Researcher: The target is 8-oxo-dGTP diphosphatase from Spirochaetales.

Target sequence: MANCIANEKRSVAGIASEENRFFIARRLPGGDMGGKWEFPGGKAEEGENDEQALVREYLEEFGVSIAIGSKLAEAEFEHKGNKYTLHAYRVYFNSKNFTLAEHSEWSWAGLEEIEKMDFADSDLKLLPALKMQFCGKS

Starting minibinder: LEEFLRELARLLREYIAALGEVEIRQAAREGLTAEEVLETMAKNTKRFARRMIRKYIKKVREENQ

Backbone model:
């Protein structure tokens, strides 16, 4: 039996950054992760690549379109026995006229502020890479 | 119903524009044909519309109770 593996859960996150501040949103209450802040995104659907998933998720969750830039980072984590891989991409808003469908609020915050917030643990794993890319390699 | 259809039309327009940018840039890099780009955009647009319509139908069912 070969390695047939890796139907691990695959998630994408969008990293919108302007002047070293990052777009973040707070999840609606309910469930294990309710009320936490995150870099918005979601699970890629079957037959959907990461860019297609991000375009869809931002229209579904915020009613806006985005342009997709480069892949910035990925992280692996386990939650309740499930293994997840999170893929983070630079995104650019074509409009900021947000209509929130799955979040209670949004904000723009610096990485230092994000470290002090009630932020999703998986998304916090992205911070070292984001710090390198937005501070060290101009 | 009318409000939903107006919003669906707006969301579809925005989706097609954003998806088209992704797919056309990829085609330019990888040499994809126009037919390949069209097929991908059509499939993904149909999937997106189906998801939005399903959400609306579910919302209407919940409001009727």
């Amino acid at each position: 039996m070969a390695n047939c593996i890796a139907n691990e859960k695959r998630s994408v996150a969008g990293i919108a950054s302007e002047e070293n501040r990052f777009f973040i949103a707070r999840r609606l209450p309910g469930g294990d992760m309710g009320g936490k802040w995150e870099f918005p995104g979601g699970k890629a659907e079957e037959g959907e690549n990461d860019e297609q998933a991000l375009v869809r998720e931002y229209l579904e969750e915020f009613g806006v379109s985005i342009a997709i830039g480069s892949k910035l980072a990925e992280a692996e984590f386990e939650h309740k026995g499930n293994k997840y891989t999170l893929h983070a991409y630079r995104v650019y808003f074509n409009s900021k006229n947000f209509t929130l469908a799955e979040h209670s609020e949004w904000s723009w915050a610096g990485l230092e502020e994000i470290e002090k917030m009630d932020f999703a643990d998986s998304d916090l794993k992205l911070l070292p890479a984001l710090k390198m890319q937005f501070c060290g390699k101009s | 119903l009318e409000e939903f259809l107006r919003e669906l039309a707006r969301l579809l327009r925005e989706y097609i524009a954003a998806l088209g940018e992704v797919e056309i840039r990829q085609a330019a890099r990888e040499g994809l044909t126009a037919e390949e780009v069209l097929e991908t955009m059509a499939k993904n647009t149909k999937r997106f519309a189906r998801r939005m319509i399903r959400k609306y139908i579910k919302k209407v069912r919940e409001e009727n109770q």

Modeller: All structures and changes in binding here are computed predictions, not measurements.

Researcher: Suppose the first trial swaps E14D/Q26N/R50E into the binder. Is that an upgrade?

Modeller: Yes, a predicted upgrade, and it becomes the baseline. On the binder's first helix, the shorter D14 gives up a hydrogen bond to target S65, while N26 starts to brush target N49, E51 and Q52. Position 50, on the second helix, stays out of contact. The benefit may be indirect: binder R25 gains a hydrogen bond to the target's I68 backbone, and binder R29 a salt bridge to target E51.

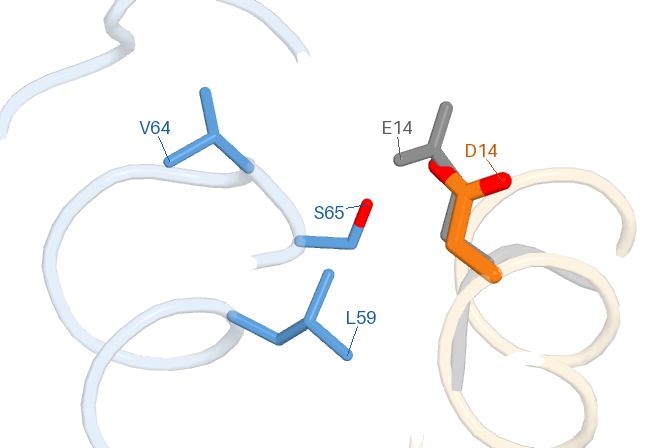
E14D near target L59, V64 and S65, with the old side chain gray, the new one orange and target residues blue. Each close-up shows one of several predicted models, with close polar atoms joined by dashes; only those that persist from model to model count as bonds in the text.

Researcher: Does N26L/N44E strengthen binding?

Modeller: No, predicted binding stays about the same, so the baseline stands. L26 only grazes the target, as asparagine did. Binder position 44 trades a faint touch on target Q52 for a like charge near target E48, and binder R25 loses its backbone hydrogen bond. Neither looks helpful, yet there is no clear net cost.

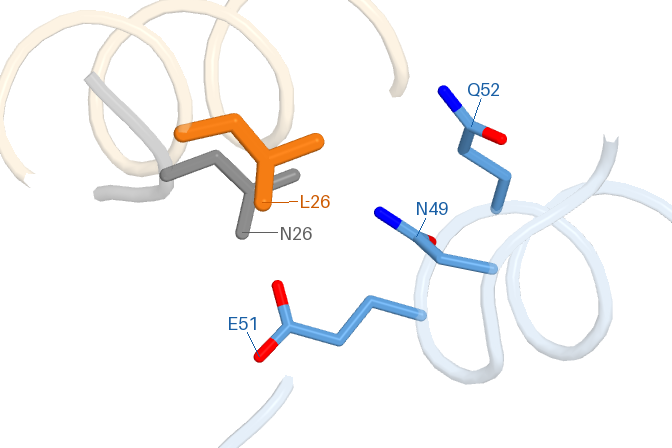
N26L beside target N49, E51 and Q52.

Researcher: Label V22Y/T40H/M52R as gain, loss or neutral.

Modeller: A large predicted loss, with no reliable placement on the target. Binder V22 packs against target E51, while T40 and M52 lightly touch target Q52 and E60, respectively. All the replacements add bulk, so crowding is plausible, though none can be singled out.

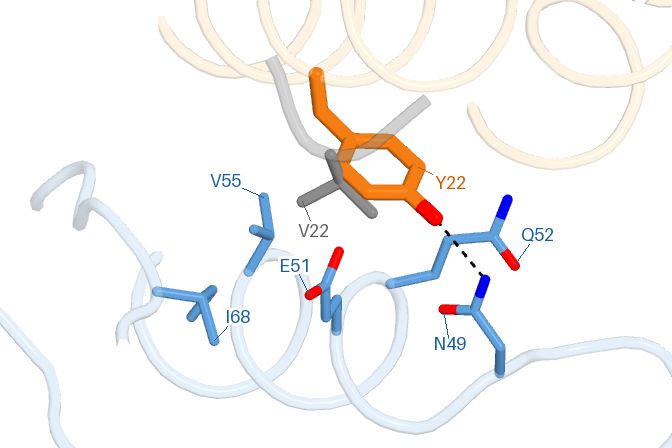
V22Y with target E51, Q52, V55 and I68.

Researcher: Would Y15R/R51Q/K55E be an upgrade?

Modeller: No, a steep downgrade in the prediction, and the docking becomes uncertain. Binder Y15 lies across V55, R56 and L59 on a target helix, where arginine would put charge onto a largely nonpolar patch. Glutamine cannot keep binder R51's salt bridges to target E45 and E60, and K55E puts an acid near that same E60.

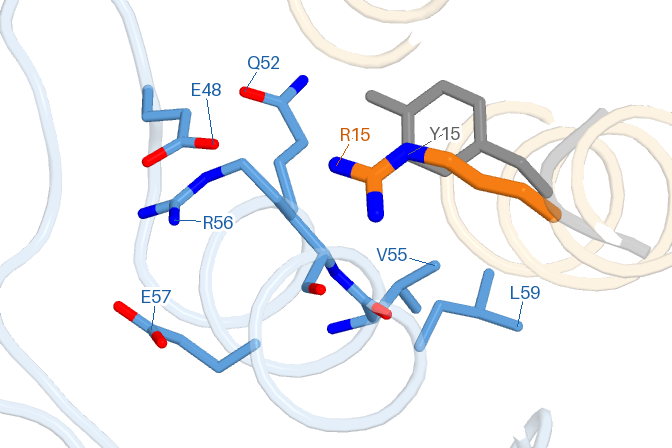
Y15R near target V55, R56 and L59, with the variant laid onto the earlier design's pose.

Researcher: Does Y15P/R29V/R47H tighten binding?

Modeller: No, binding is predicted to be far weaker, with no dependable arrangement. Proline removes the ring at binder position 15 and tends to disrupt helices. Valine cannot make R29's salt bridge to target E51, and histidine may fall short of the target's E46 backbone, which R47 hydrogen-bonds.

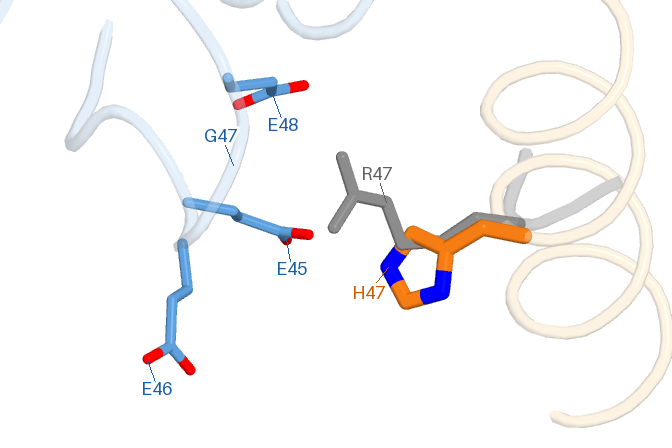
R47H near target E45, E46, G47 and E48, overlaid on the earlier design's pose.

Researcher: Gain, loss or neutral for L11V/N44Q/R47K?

Modeller: A heavy computed loss, leaving the binder's position unresolved. In the baseline, binder L11 skims target L59 and G63, N44 skims target Q52, and R47 bonds to the target's E46 backbone. Lysine keeps the charge but has different hydrogen-bonding geometry. Still, these modest contacts do not readily explain so large a drop.

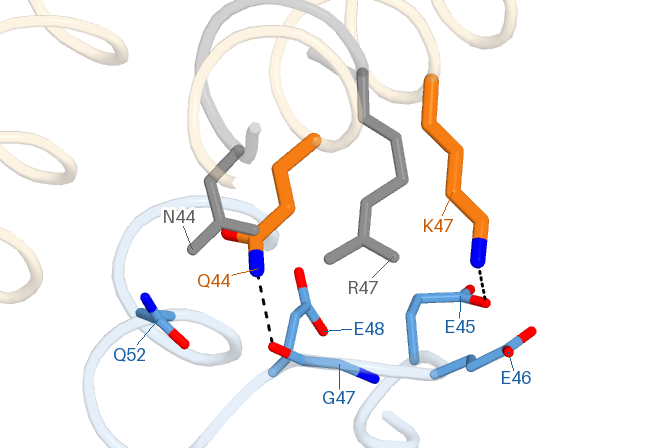
R47K and N44Q with target E45, E46, G47, E48 and Q52.

Researcher: Suppose someone tries Y15L/A18E/R25M. An upgrade?

Modeller: No, a major predicted downgrade, without a trustworthy complex. Leucine offers less packing surface than binder Y15. Glutamate brings size and charge to where binder A18 rests on the target's nonpolar V55. Methionine can replace neither R25's salt bridge to target E51 nor its bond to the target's I68 backbone.

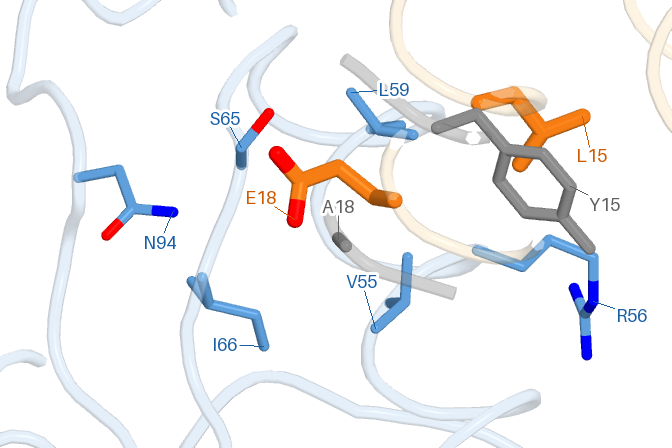
Y15L and A18E near target V55, R56, L59 and I66.

Researcher: Does A18G/R51H strengthen binding?

Modeller: No, modelled binding weakens sharply, and the fit is uncertain. Glycine removes the methyl group that meets target V55 and may loosen the helix. Histidine, short and mostly uncharged, is probably a poor substitute for the arginine linking target E45 and E60.

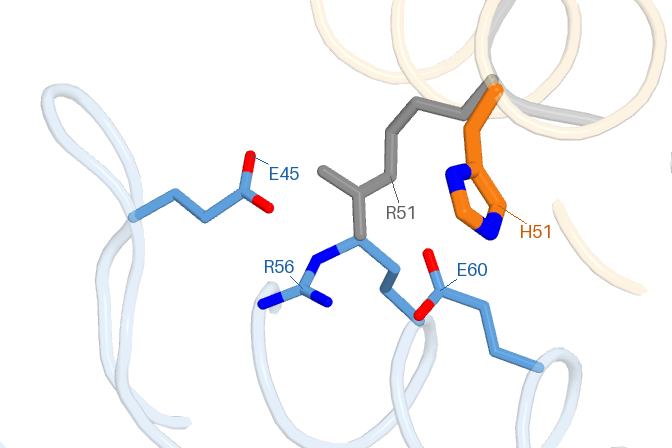
R51H with target E45, R56 and E60, superposed on the earlier design's pose.

Researcher: How would you label E21V/N44R?

Modeller: A predicted gain, and the new baseline. Binder position 21 makes no lasting contact before or after. Where N44 only brushed target Q52, R44 hydrogen-bonds to the backbone of target G47 and packs against target E48. A long, positive side chain plausibly suits that acidic loop, though its effect is not isolated. The gain comes even as binder R25 loses its links to target E51 and I68, and binder R47 its bond to target E46.

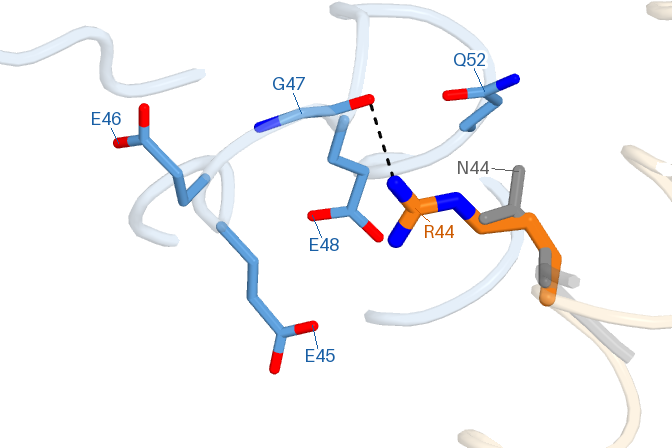
N44R beside target E45, E46, G47, E48 and Q52.

Researcher: Would L19F be an upgrade?

Modeller: No, a severe predicted downgrade from this replacement alone, with no convincing placement. Binder L19 makes only light contact with target Q52 and V55. I infer that a rigid ring does not fit there, either against the target or between the binder's helices.

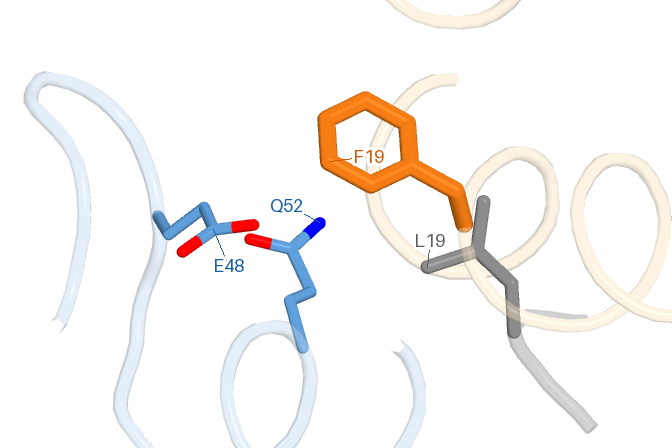
L19F near target E48 and Q52.

Researcher: Does A18V/V22N/E23L improve binding?

Modeller: No, binding is expected to be much weaker, and the docking is unsettled. Valine may crowd the spot where binder A18 meets target V55. Asparagine makes position 22 polar where valine packs on target E51, and leucine cannot keep binder E23's hydrogen bond to target Q52.

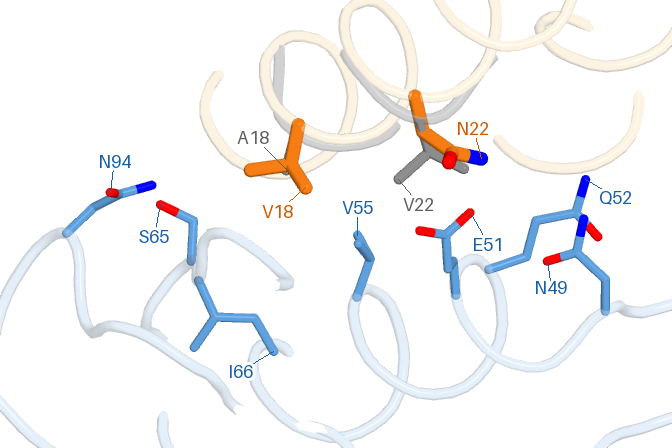
V22N and A18V near target E51, Q52 and V55, laid onto the earlier design's pose.

Researcher: Is A28E/L38Q/K46A a gain, a loss or neutral?

Modeller: A computed gain, so it is carried forward. None of these binder positions holds a steady contact before or after, although binder R51 now also packs against target E45. The replacements might adjust the helices, but the contacts leave the gain largely unexplained.

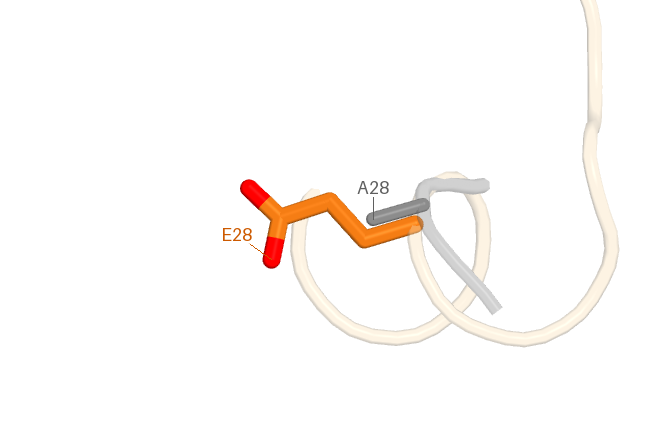
A28E, with no target residue close enough to be drawn.

Researcher: Suppose we swap in Y15H/R44N. An upgrade?

Modeller: No, a large predicted downgrade. The smaller H15 keeps target L59 but no longer covers V55 and R56. Binder R44 forms a salt bridge with target E48 in this baseline, whereas asparagine merely grazes target Q52. Binder F48 also loses its packing on target R56, and binder R51 its packing on target E45. A restored bridge from binder R25 to target E51 evidently cannot compensate.

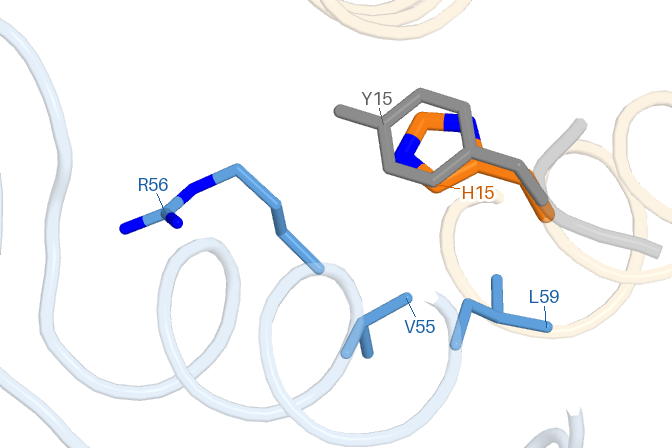
Y15H against target V55, R56 and L59.

Researcher: Does R51N/K55I strengthen binding?

Modeller: No, predicted binding falls steeply. Binder R51 bridges target E45 and E60, and binder K55 bridges target E60 and E102. N51 hardly reaches its partners, and I55 has no stable contact. Binder F48 shifts from target R56 to E60, and binder R25 regains target E51. Leaving the acidic cluster without those positive partners is the likely cost.

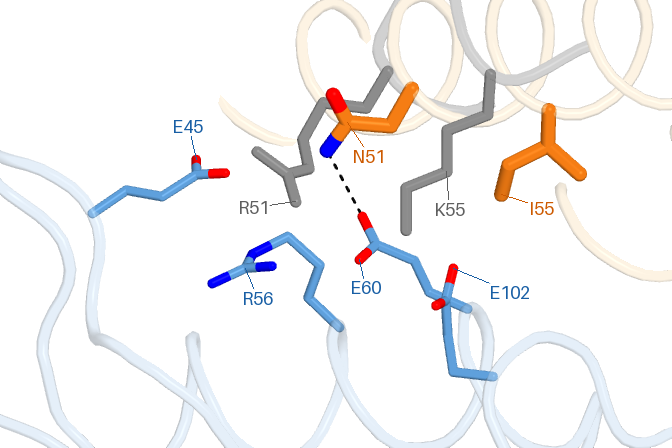
R51N and K55I with target E45, R56, E60 and E102.

Researcher: What label does R10S/F48Y get?

Modeller: A large predicted loss, with no credible complex. Serine is probably too short to keep binder R10's hydrogen bond to the target's G63 backbone. Binder F48 packs on target R56 and L59, where tyrosine's hydroxyl may lack room or a partner. Either could be responsible.

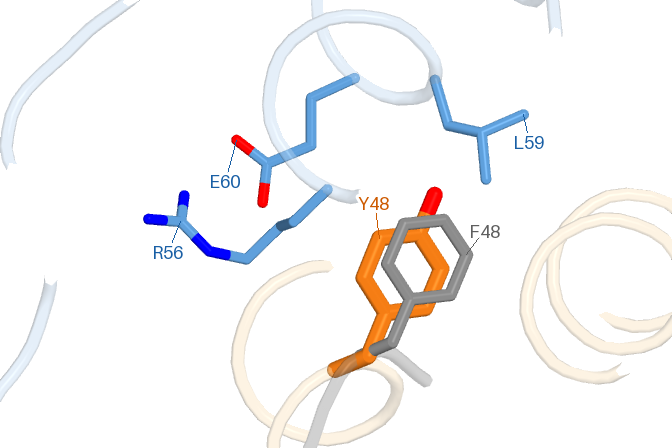
F48Y near target R56, L59 and E60.

Researcher: Would Y15W/E23D/R51L be an upgrade?

Modeller: No, a steep modelled downgrade, and the placement is doubtful. Tryptophan stays aromatic but may be too large for binder Y15's site. Aspartate shortens E23's reach toward target Q52, and leucine forfeits binder R51's salt bridges to target E45 and E60.

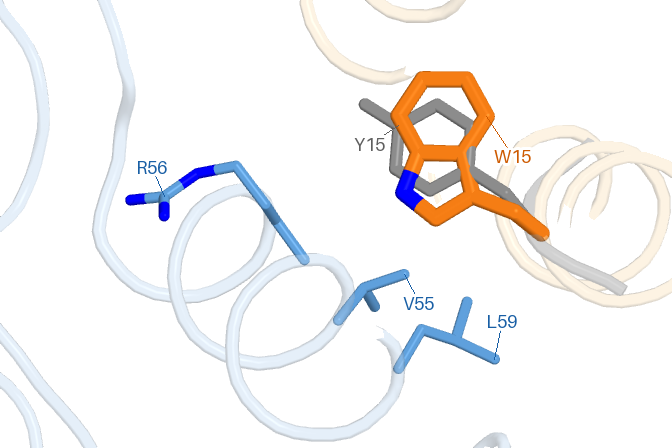
Y15W with target V55, R56 and L59, overlaid on the earlier design's pose.

Researcher: Does I24M strengthen binding?

Modeller: Yes, it strengthens predicted binding and joins the baseline. Neither side chain has a steady target contact, but binder L19 now packs on target Q52, and binder R25 recovers its bridge to target E51. Unbranched methionine generally suits helices better than isoleucine, so it may help seat the first helix.

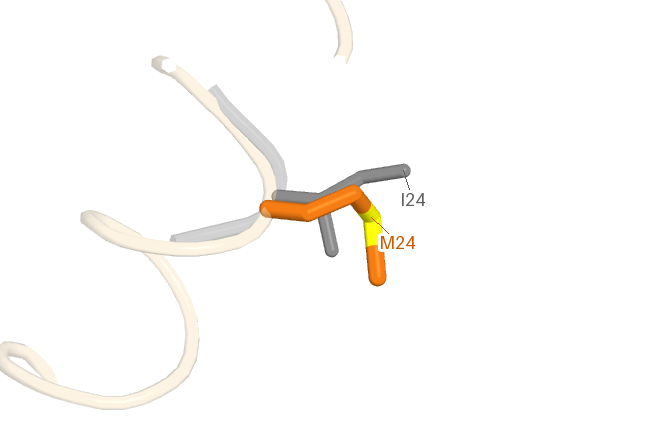
I24M, with no target residue near enough to show.

Researcher: Gain, loss or neutral for Y15R/E23R/K55N?

Modeller: A heavy predicted loss, with no reliable docking. Arginine replaces the binder's ring with a positive charge near target R56. E23R puts the hydrogen bond to target Q52 at risk, and K55N removes the charge that pairs with target E60 and E102.

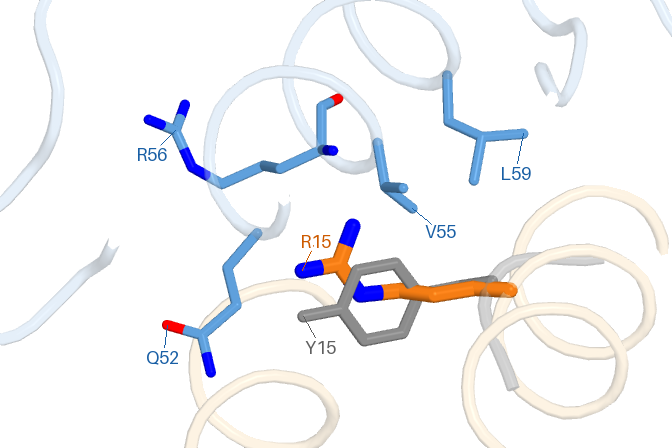
Y15R near target Q52, V55, R56 and L59, laid onto the earlier design's pose.

Researcher: Suppose someone swaps in D14E/Y15L/V22I. An upgrade?

Modeller: No, a large predicted downgrade. Binder E14 firms up a light contact with target L59, and I22 extends from target E51 to Q52 and V55. But L15 holds only target L59, giving up V55 and R56. Binder R25 also loses its bond to the target's I68 backbone, present in this baseline, and binder R51 its packing on target E45 and R56. The added packing apparently cannot offset these losses.

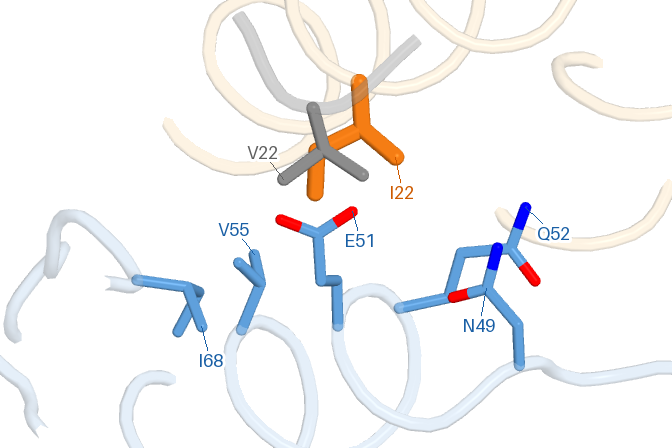
V22I with target E51, Q52, V55 and I68.

Researcher: Which design is best overall?

Modeller: The one combining E14D/Q26N/R50E, E21V/N44R, A28E/L38Q/K46A and I24M. It is predicted to bind far better than the start, with a confidently modelled interface.

Final sequence: LEEFLRELARLLRDYIAALGVVEMRNAEREGLTAEEVQETMAKRTARFAERMIRKYIKKVREENQ

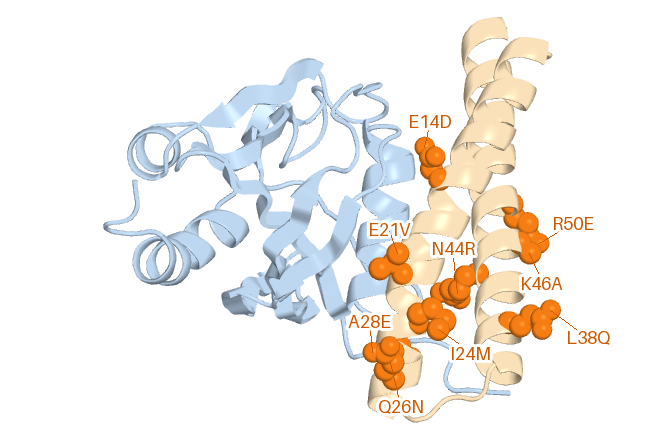
The whole final complex, with the target pale blue, the binder pale orange and side chains that differ from the start as orange spheres.

Researcher: What does this target want from a binder?

Modeller: The predictions favor nonpolar packing along the target helix, flanked by long positive side chains. Binder Y15 covers target V55, R56 and L59, with F48 alongside. Binder A18, L19 and V22 supply small or medium aliphatic groups against target V55, Q52 and E51, respectively, while binder E23 hydrogen-bonds to that Q52.

Around this core, binder R25 and R29 pair with target E51, R44 with target E48, R47 with target E45, R51 with target E45 and E60, and K55 with target E60 and E102. Binder R10 and R25 also bond to the target's backbone at G63 and I68.

The predictions argue most directly against phenylalanine at binder position 19. Every variant replacing binder Y15, A18, V22, E23, R51 or K55 also fares far worse, though always with other replacements, so individual blame is uncertain. They favor keeping that core and its positive partners, and looking for gains at the rim and at positions outside the interface, such as 24.